Sequence variants of a minibinder against the Nocardia ATPase Soj

The starting design was a largely helical minibinder of 79 residues, modelled against the chromosome-partitioning ATPase Soj from Nocardia. All structures and outcomes here were computed predictions, and real binding may differ.

Target sequence: MEGLGLVELRSETSSGQRTGSVEVVGPLGAAQPANAAADEDGFDWLGRTRAGRVLRLERPQRIWEAERAPGRSRPYVVATFNLKGGVGKTTTTAALAEILSAEFDKRVLLIDLDPQANLTAMMVGENRAMELDSGDGTLAAIFAAALAGRPAPDVRALIQHEVSPMHAVTTVDLLPASPKLIALQDEMPALRQGEPTAVLARALSGVLEDYDYVLVDCPPNLGPITQNGLRLSDGYLIPTIPDIMSTYGIPPVQAHLRHLAARWGDPLEELGVVVTKYRRSSAVHRTTLEILQANRTLPRLFPTRIPDSNQIAAAAAFTDFGSLRRKYGTGGQFLALRELTADFLATTRITLAWGR

Starting design: SEEDEEEDARLYAEIIFLLLELASTGDESLEARIMSAVNRVKNPAFRADLRKAAEGMFRLVQEIKDSIRDGSPDDFQFQ

Here is the predicted structure of the unmutated complex.
Amino acid sequence: MEGLGLVELRSETSSGQRTGSVEVVGPLGAAQPANAAADEDGFDWLGRTRAGRVLRLERPQRIWEAERAPGRSRPYVVATFNLKGGVGKTTTTAALAEILSAEFDKRVLLIDLDPQANLTAMMVGENRAMELDSGDGTLAAIFAAALAGRPAPDVRALIQHEVSPMHAVTTVDLLPASPKLIALQDEMPALRQGEPTAVLARALSGVLEDYDYVLVDCPPNLGPITQNGLRLSDGYLIPTIPDIMSTYGIPPVQAHLRHLAARWGDPLEELGVVVTKYRRSSAVHRTTLEILQANRTLPRLFPTRIPDSNQIAAAAAFTDFGSLRRKYGTGGQFLALRELTADFLATTRITLAWGR
Amino acid sequence: SEEDEEEDARLYAEIIFLLLELASTGDESLEARIMSAVNRVKNPAFRADLRKAAEGMFRLVQEIKDSIRDGSPDDFQFQ
């Protein structure tokens, strides 16, 4: 509680293990992760009570949540984000979705907010991505309508169903990106009605409950389009190469996202750092990991080390590789991604889901 | 040399530890310690990379402080 001029959220922070909390100067109100030593399957740094950890009636209803009905599930919405580009964010996001679908029988929506549209191209192919862009069939239409003062388009008509070139992946859908997002981001501060950061959440009202997971691929900036993705989300992952250039931005991002979440009044969980492009022979990578692991104020590291691999890089091709193991790599690379996915499932299951 | 490589590895560990401390605390007094360690790195390409990271972090810390002082935390912008 306190420490940064911020109102600390009511927390199950275990007082016995809270050490060296970081103070961010100024009026940041984001909840700090609990650093208590949780001995069981729960993590206090995720802001949970131990026996169902999140108080059920204190979880705020999101802008996108439809009126509750019996049997309707609530998805877990996760953003993937790093200020540093080239950290394997898109491949990690795609691999999570495909493995959740093919191996864990989950219904997944991918939302691509990156104007480079790499996730879109990976999942529907470059030709289809270009057709969707030129036909105004992307989520850019949502932001364009808001800026023009028009009603949002029918979002369900924008969603691409059963994406992925992999025949075993049957339950992944995509809300595609467009290069038009570059200009739209610049225009968003001039939005005349409503909050610029809530446009996407309003447009998705009642849509996300069709899914078990929603994965939001954010561009490497904290502009209004990225903030739309984060405001949708229950938590975020930070894919990062374990070197100084990829990691030095993590603490300021943490502080800023805590501030934004407090301003929005919605919790945003720091699910963890995902180590990507790991080279075990690199002393820089090993030293960086040791220091990140020892730091008590950073989000936890997922134990998985996604290796630096030409096979993982080649997985971006829109091709049916025959199996996810062949797509992501038979030398242990796919198993690392599967292990990450299992840990991700366990992490998100600790959080009580509204209606699940 | 092997001795230079060992010293550069030790300096790297010190630099990244101090950078994460700076990022966590906003304690600008750490900046001089960080740059002193960076300047002692022998490998010139490695030193240049570490200098770039340190200067990037110094800028980010300042941007956070400026955003807070102006009373508009939402205006914090990363580049």

The binder met the target through two helices and its C-terminal loop. On its first helix, Y12 lay against target I244, V284 and T287 and hydrogen-bonded to T288 and the backbone of I244. Binder I16 and L19 also enclosed target I244, while binder L20 and A23 rested on target P251. The third helix presented A53, M57, L60 and I64 to a nonpolar stretch formed by target I244, Y248 and P252. In the binder's loop, F76 and F78 extended the interface toward target H256 and L222.

1. The first candidate carried F78S, replacing a loop phenylalanine that touched target L83, L222 and V253. Computed binding was essentially unchanged, and the starting design was retained. The binder shifted, with the serine lying against target P220. The aromatic ring appeared dispensable despite its hydrophobic surroundings.

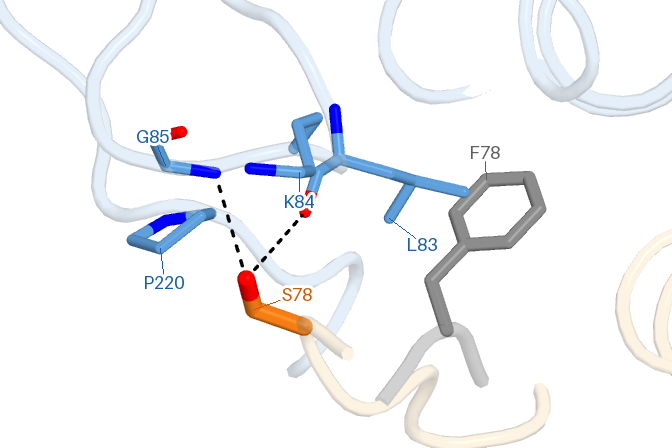
F78S near target L83, K84, G85 and P220, with the old binder overlaid on the new pose, the old side chain gray, the new one orange and target residues blue. Dashes in these pictures mark polar contacts in a single prediction; the text counts only contacts that most of the models share.

2. G56E+F76Q altered a third-helix glycine that grazed target Y248 and a loop phenylalanine that rested on target H256. This candidate ranked about level with the start and was set aside. In a shifted pose, the glutamate lay against target Y248, while the glutamine found no lasting partner. The mutations may have offset each other, or neither may have mattered much.

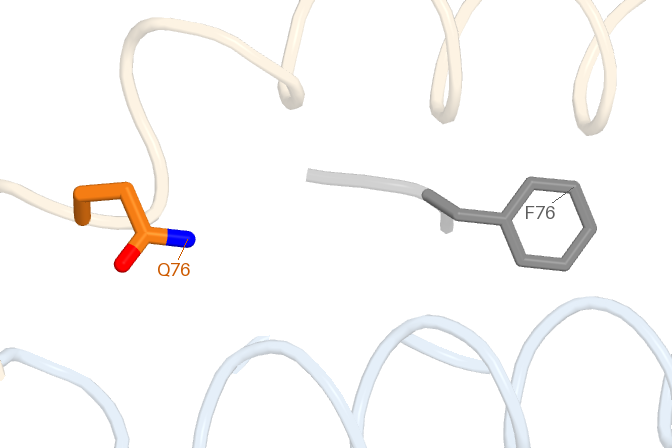
F76Q, with the old binder overlaid on the new pose and no target residue near enough to draw.

3. F78N put a polar amide in place of the ring that contacted target L83, L222 and V253. Predicted binding stayed about the same, and the mutation was not kept. The asparagine met target N221, and binder F76 lost its contact with target H256. As with serine, the result suggested that the loop's original contacts contributed little.

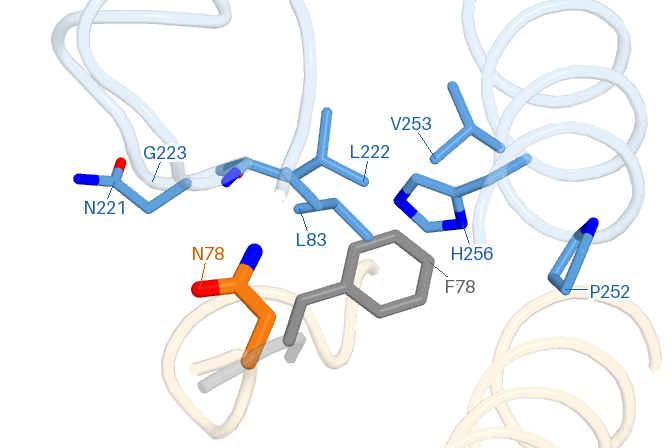
F78N among target L83, N221, L222, V253 and H256.

4. G56L+F76H placed leucine at the glycine bordering target Y248 and histidine at the phenylalanine touching target H256. By the model, this candidate was less likely to bind than the start, and it was dropped. It could not be placed reliably on the target. Crowding by the branched leucine was one possible cause, although neither mutation was tested alone.

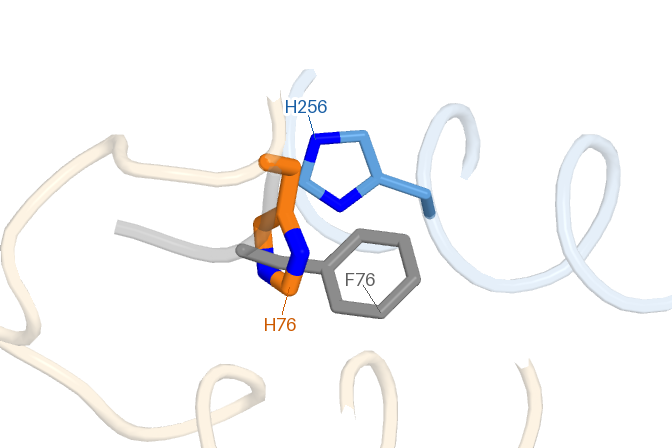
F76H beside target H256.

5. D49Y+F78I changed a third-helix aspartate in glancing contact with target M245, together with the loop residue on target L83, L222 and V253. The pair was predicted to bind better and became the best design so far. As the binder shifted, the tyrosine covered target I244 and M245, and the isoleucine met target L222 and H256. An aromatic ring plausibly suited that nonpolar surface more than a carboxylate did, but the gain could not be assigned to either mutation.

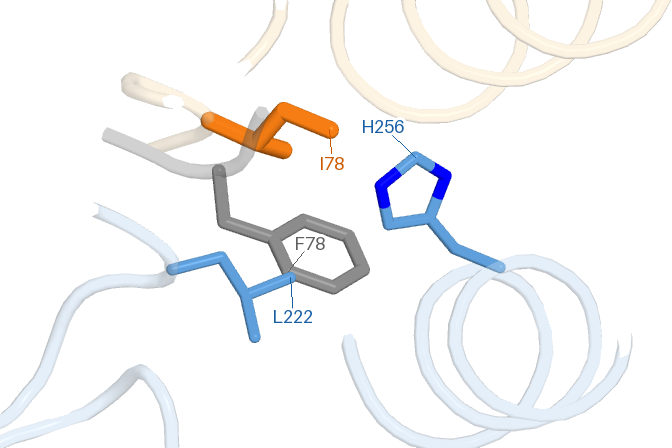
F78I with target L222 and H256, the old binder superposed on the new pose.

6. Y12I+I16V shortened two first-helix residues: the tyrosine hydrogen-bonded to target I244 and T288, and the isoleucine lying against target I244, T288 and I291. Computed binding fell sharply, and both mutations were discarded. No dependable binding arrangement emerged. The smaller side chains presumably left the surface around target I244 underfilled, and isoleucine had no hydroxyl to replace the tyrosine's.

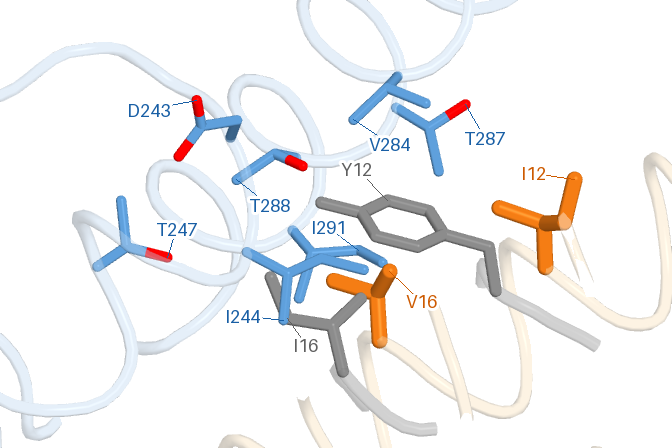
Y12I+I16V facing target I244, V284, T287, T288 and I291.

7. Y12V changed only the tyrosine, which packed against target I244, V284 and T287 besides making its hydrogen bonds. This candidate was expected to be a far weaker binder than the best design so far and was rejected. Its position on the target was again uncertain. Replacing the tyrosine was thus enough for a large predicted loss, probably because valine offered neither its reach nor its polar tip.

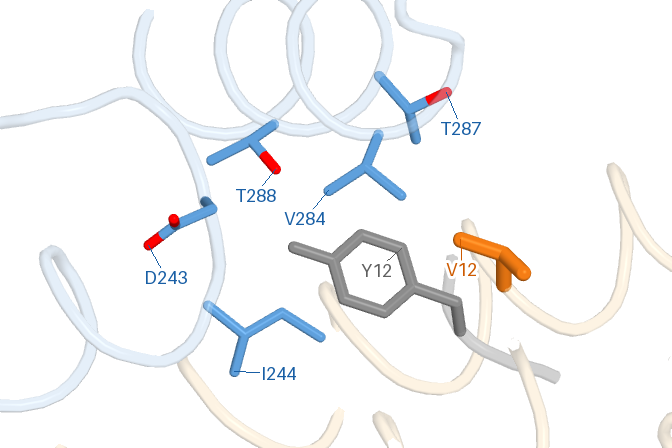
Y12V facing target D243, I244, V284, T287 and T288.

8. Y49F+I68V removed the hydroxyl from the tyrosine on target I244 and M245 and trimmed a third-helix isoleucine touching target H259. The candidate ranked worse and was not carried forward. Phenylalanine kept both of the tyrosine's partners, but valine made no stable contact. The pose moved, separating binder L60 from target G249 and binder I64 from target H256. This pointed toward loosening near the helix end, without excluding a role for the hydroxyl.

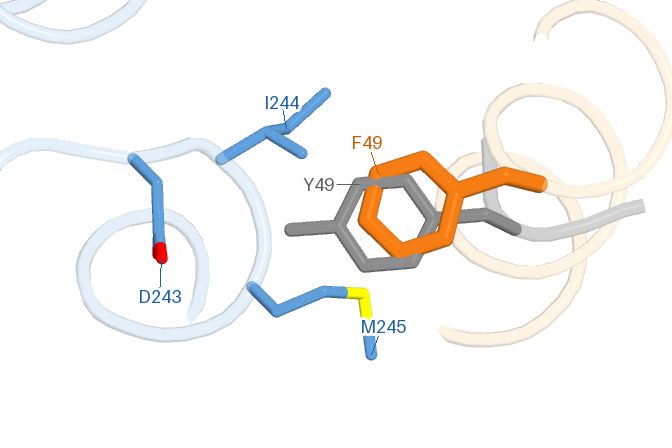
Y49F next to target D243, I244 and M245.

9. A13G deleted a first-helix methyl group that only brushed target T287 and I291. Computed binding held steady, so the alanine stayed. Glycine remained just as marginal to those residues, while binder F17 gained contact with target I291. The methyl group seemed to add little.

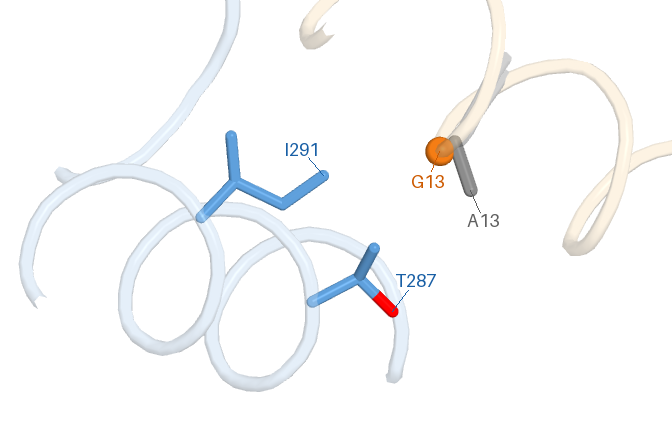
A13G near target T287 and I291.

10. D74V replaced a loop aspartate that had no consistent contact with the target. The candidate was predicted to bind far better and became the best design so far. Valine settled against target L222 and H256. In the shifted pose, binder I64 reached target W45 and binder I78 reached target K84 and Y248, although binder L20 left target L298. Exchanging a charge that is costly to bury for a nonpolar group probably helped the loop lie against the target.

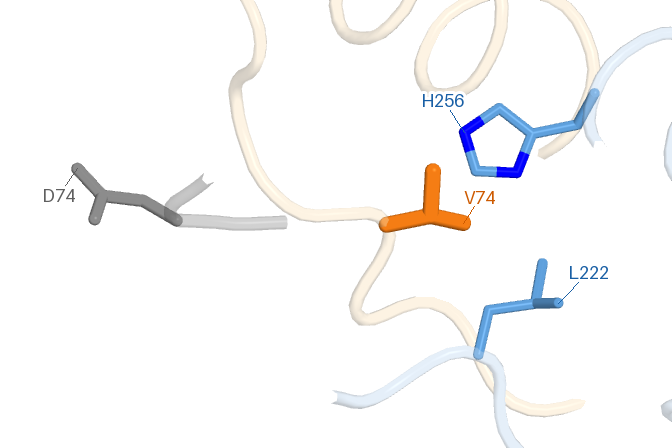
D74V with target L222 and H256, the old binder superposed on the new pose.

11. A23F enlarged the first-helix alanine resting on target P251. The ranking hardly moved, and the mutation was not adopted. The ring lay on target P252 and A255, and binder F17 and I68 gained target I291 and H256, respectively. However, binder I16 lost target I291, and binder V61 and I64 lost target W45, so gains and losses may have cancelled.

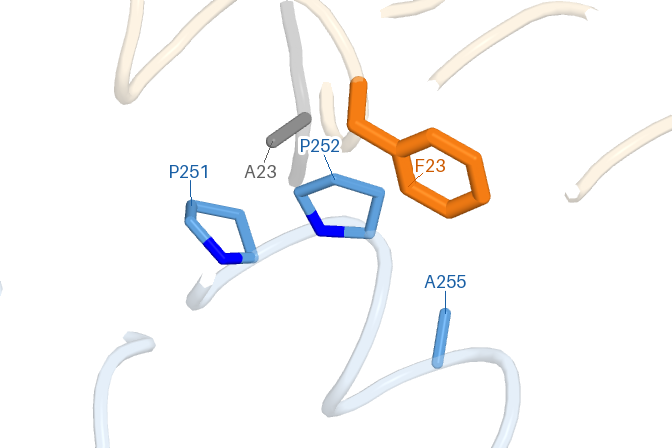
A23F alongside target P251, P252 and A255.

12. F17K introduced lysine where a first-helix phenylalanine skimmed target I291. By the model, binding was about as likely as before, and the phenylalanine was retained. The lysine packed against target I291, presumably through its methylene groups, while binder I64 lost target W45. This position appeared peripheral enough to tolerate a charge.

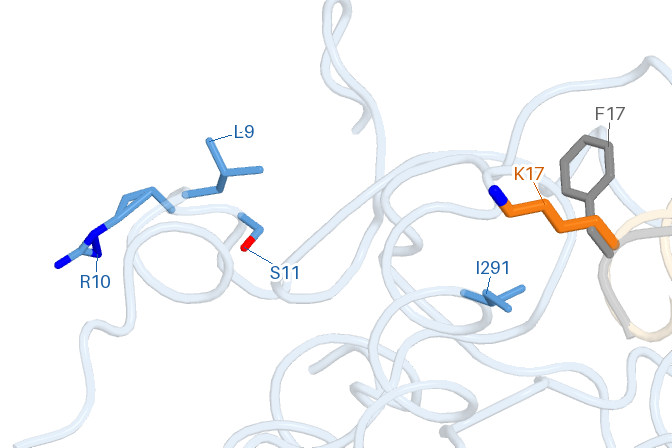
F17K with target L9, R10, S11 and I291.

13. G56F added an aromatic ring at the third-helix glycine lying just within reach of target Y248. Computed binding dropped steeply, and the glycine was kept. The ring did contact target M245 and Y248, but the binder shifted and its L60 lost target G249. Because flexible glutamate had been tolerated in a double mutant, whereas the leucine-containing pair had ranked worse, rigid or branched bulk here probably kept the helix from seating closely.

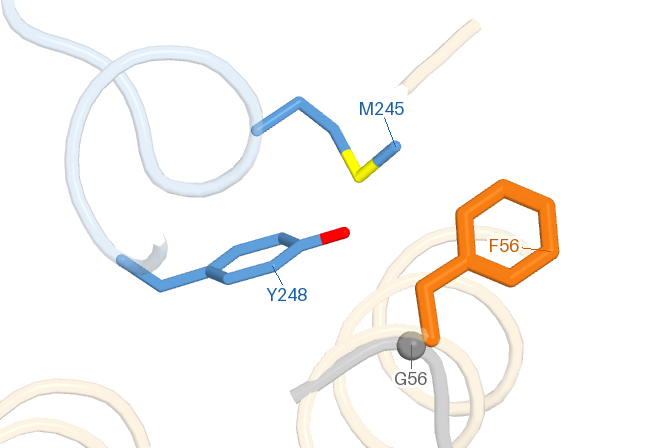
G56F beside target M245 and Y248.

14. A23G removed the methyl group that lay on target P251. This candidate was expected to be a stronger binder and took over as the best design so far. The glycine backbone formed a hydrogen bond to target W45, while binder I16 lost target I291 and binder L60 lost target G249. Since phenylalanine had been tolerated here, the benefit more likely came from access to the backbone than from simple relief of crowding.

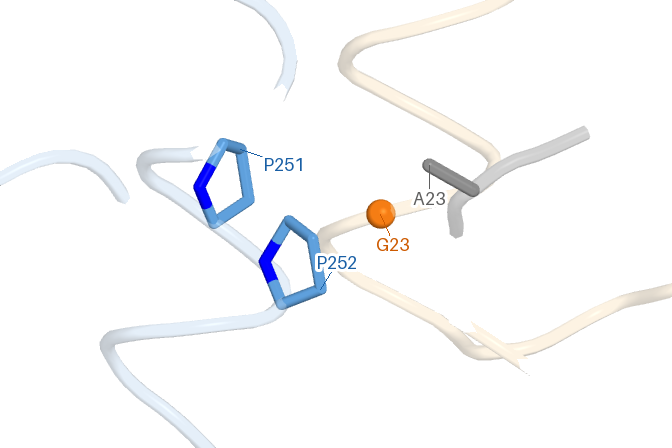
A23G alongside target P251 and P252.

15. I64P substituted proline for the third-helix isoleucine that bridged target W45, P252 and H256. The candidate was predicted to bind worse and was abandoned. Proline only grazed target H256, and in the altered pose binder G23, V61 and K65 all parted from target W45. New contacts from binder I16, L60 and K65 to target I291, Y248 and A255, respectively, evidently did not compensate. Proline probably distorted the helix as well as removing a well-placed side chain.

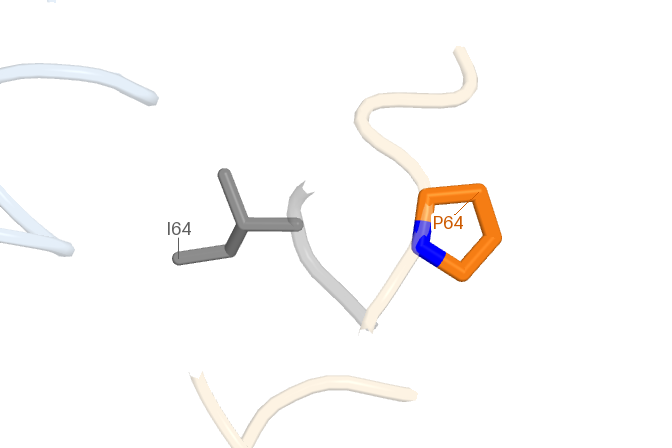
I64P, with the old binder overlaid on the new pose and no target residue within drawing distance.

16. E21R reversed the charge of a first-helix glutamate that lacked a stable target partner. Computed binding showed no clear change, and the mutation was left out. The arginine formed a salt bridge with target D41, which may have been too exposed to water to yield a net benefit.

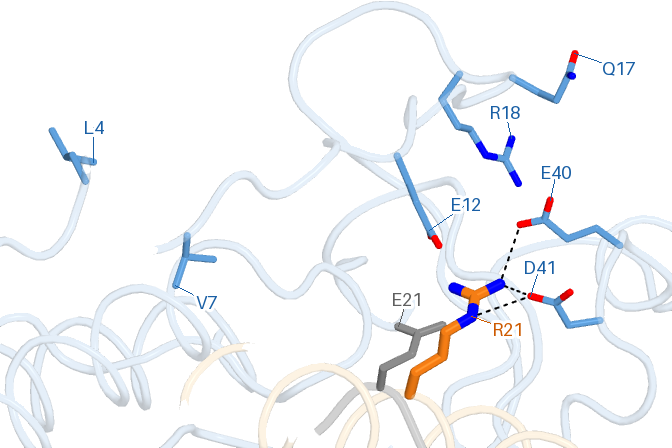
E21R with target residues including E12, R18, E40 and D41.

The best design overall was candidate 14, which carried A23G+D49Y+D74V+F78I. It ranked far better than the start, and its interface was modelled with confidence.

Final design: SEEDEEEDARLYAEIIFLLLELGSTGDESLEARIMSAVNRVKNPAFRAYLRKAAEGMFRLVQEIKDSIRDGSPVDFQIQ

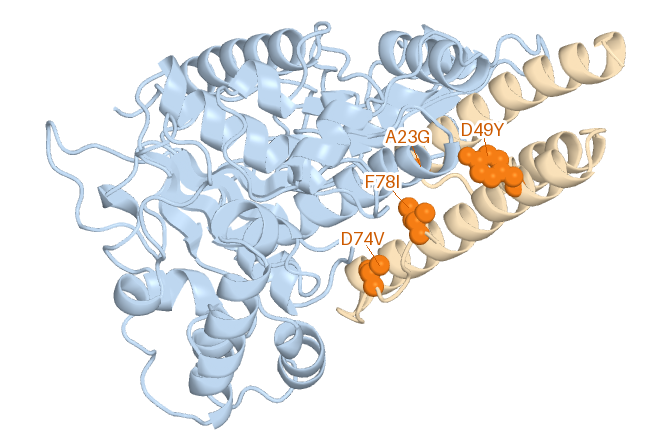
The whole final complex, with the target pale blue, the binder pale orange and side chains that differ from the start shown as orange spheres.

Taken together, the predictions favored a mostly nonpolar binder face with a few hydrogen bonds. On the first helix, they favored tyrosine at position 12, bonded to target I244 and T288, and glycine at 23, with its backbone available to target W45. On the third helix, they favored isoleucine at 64, spanning target W45, P252 and H256, and in the loop, valine over aspartate at 74, against target L222 and H256. Binder Y49, I68 and I78 belonged to the preferred interface too, although the evidence for them came from paired mutations.

The predictions disfavored short aliphatic residues at binder position 12, a bulky ring at 56 and proline at 64. They were largely indifferent to the mutations tried at binder positions 13, 17 and 21, even where these added a contact.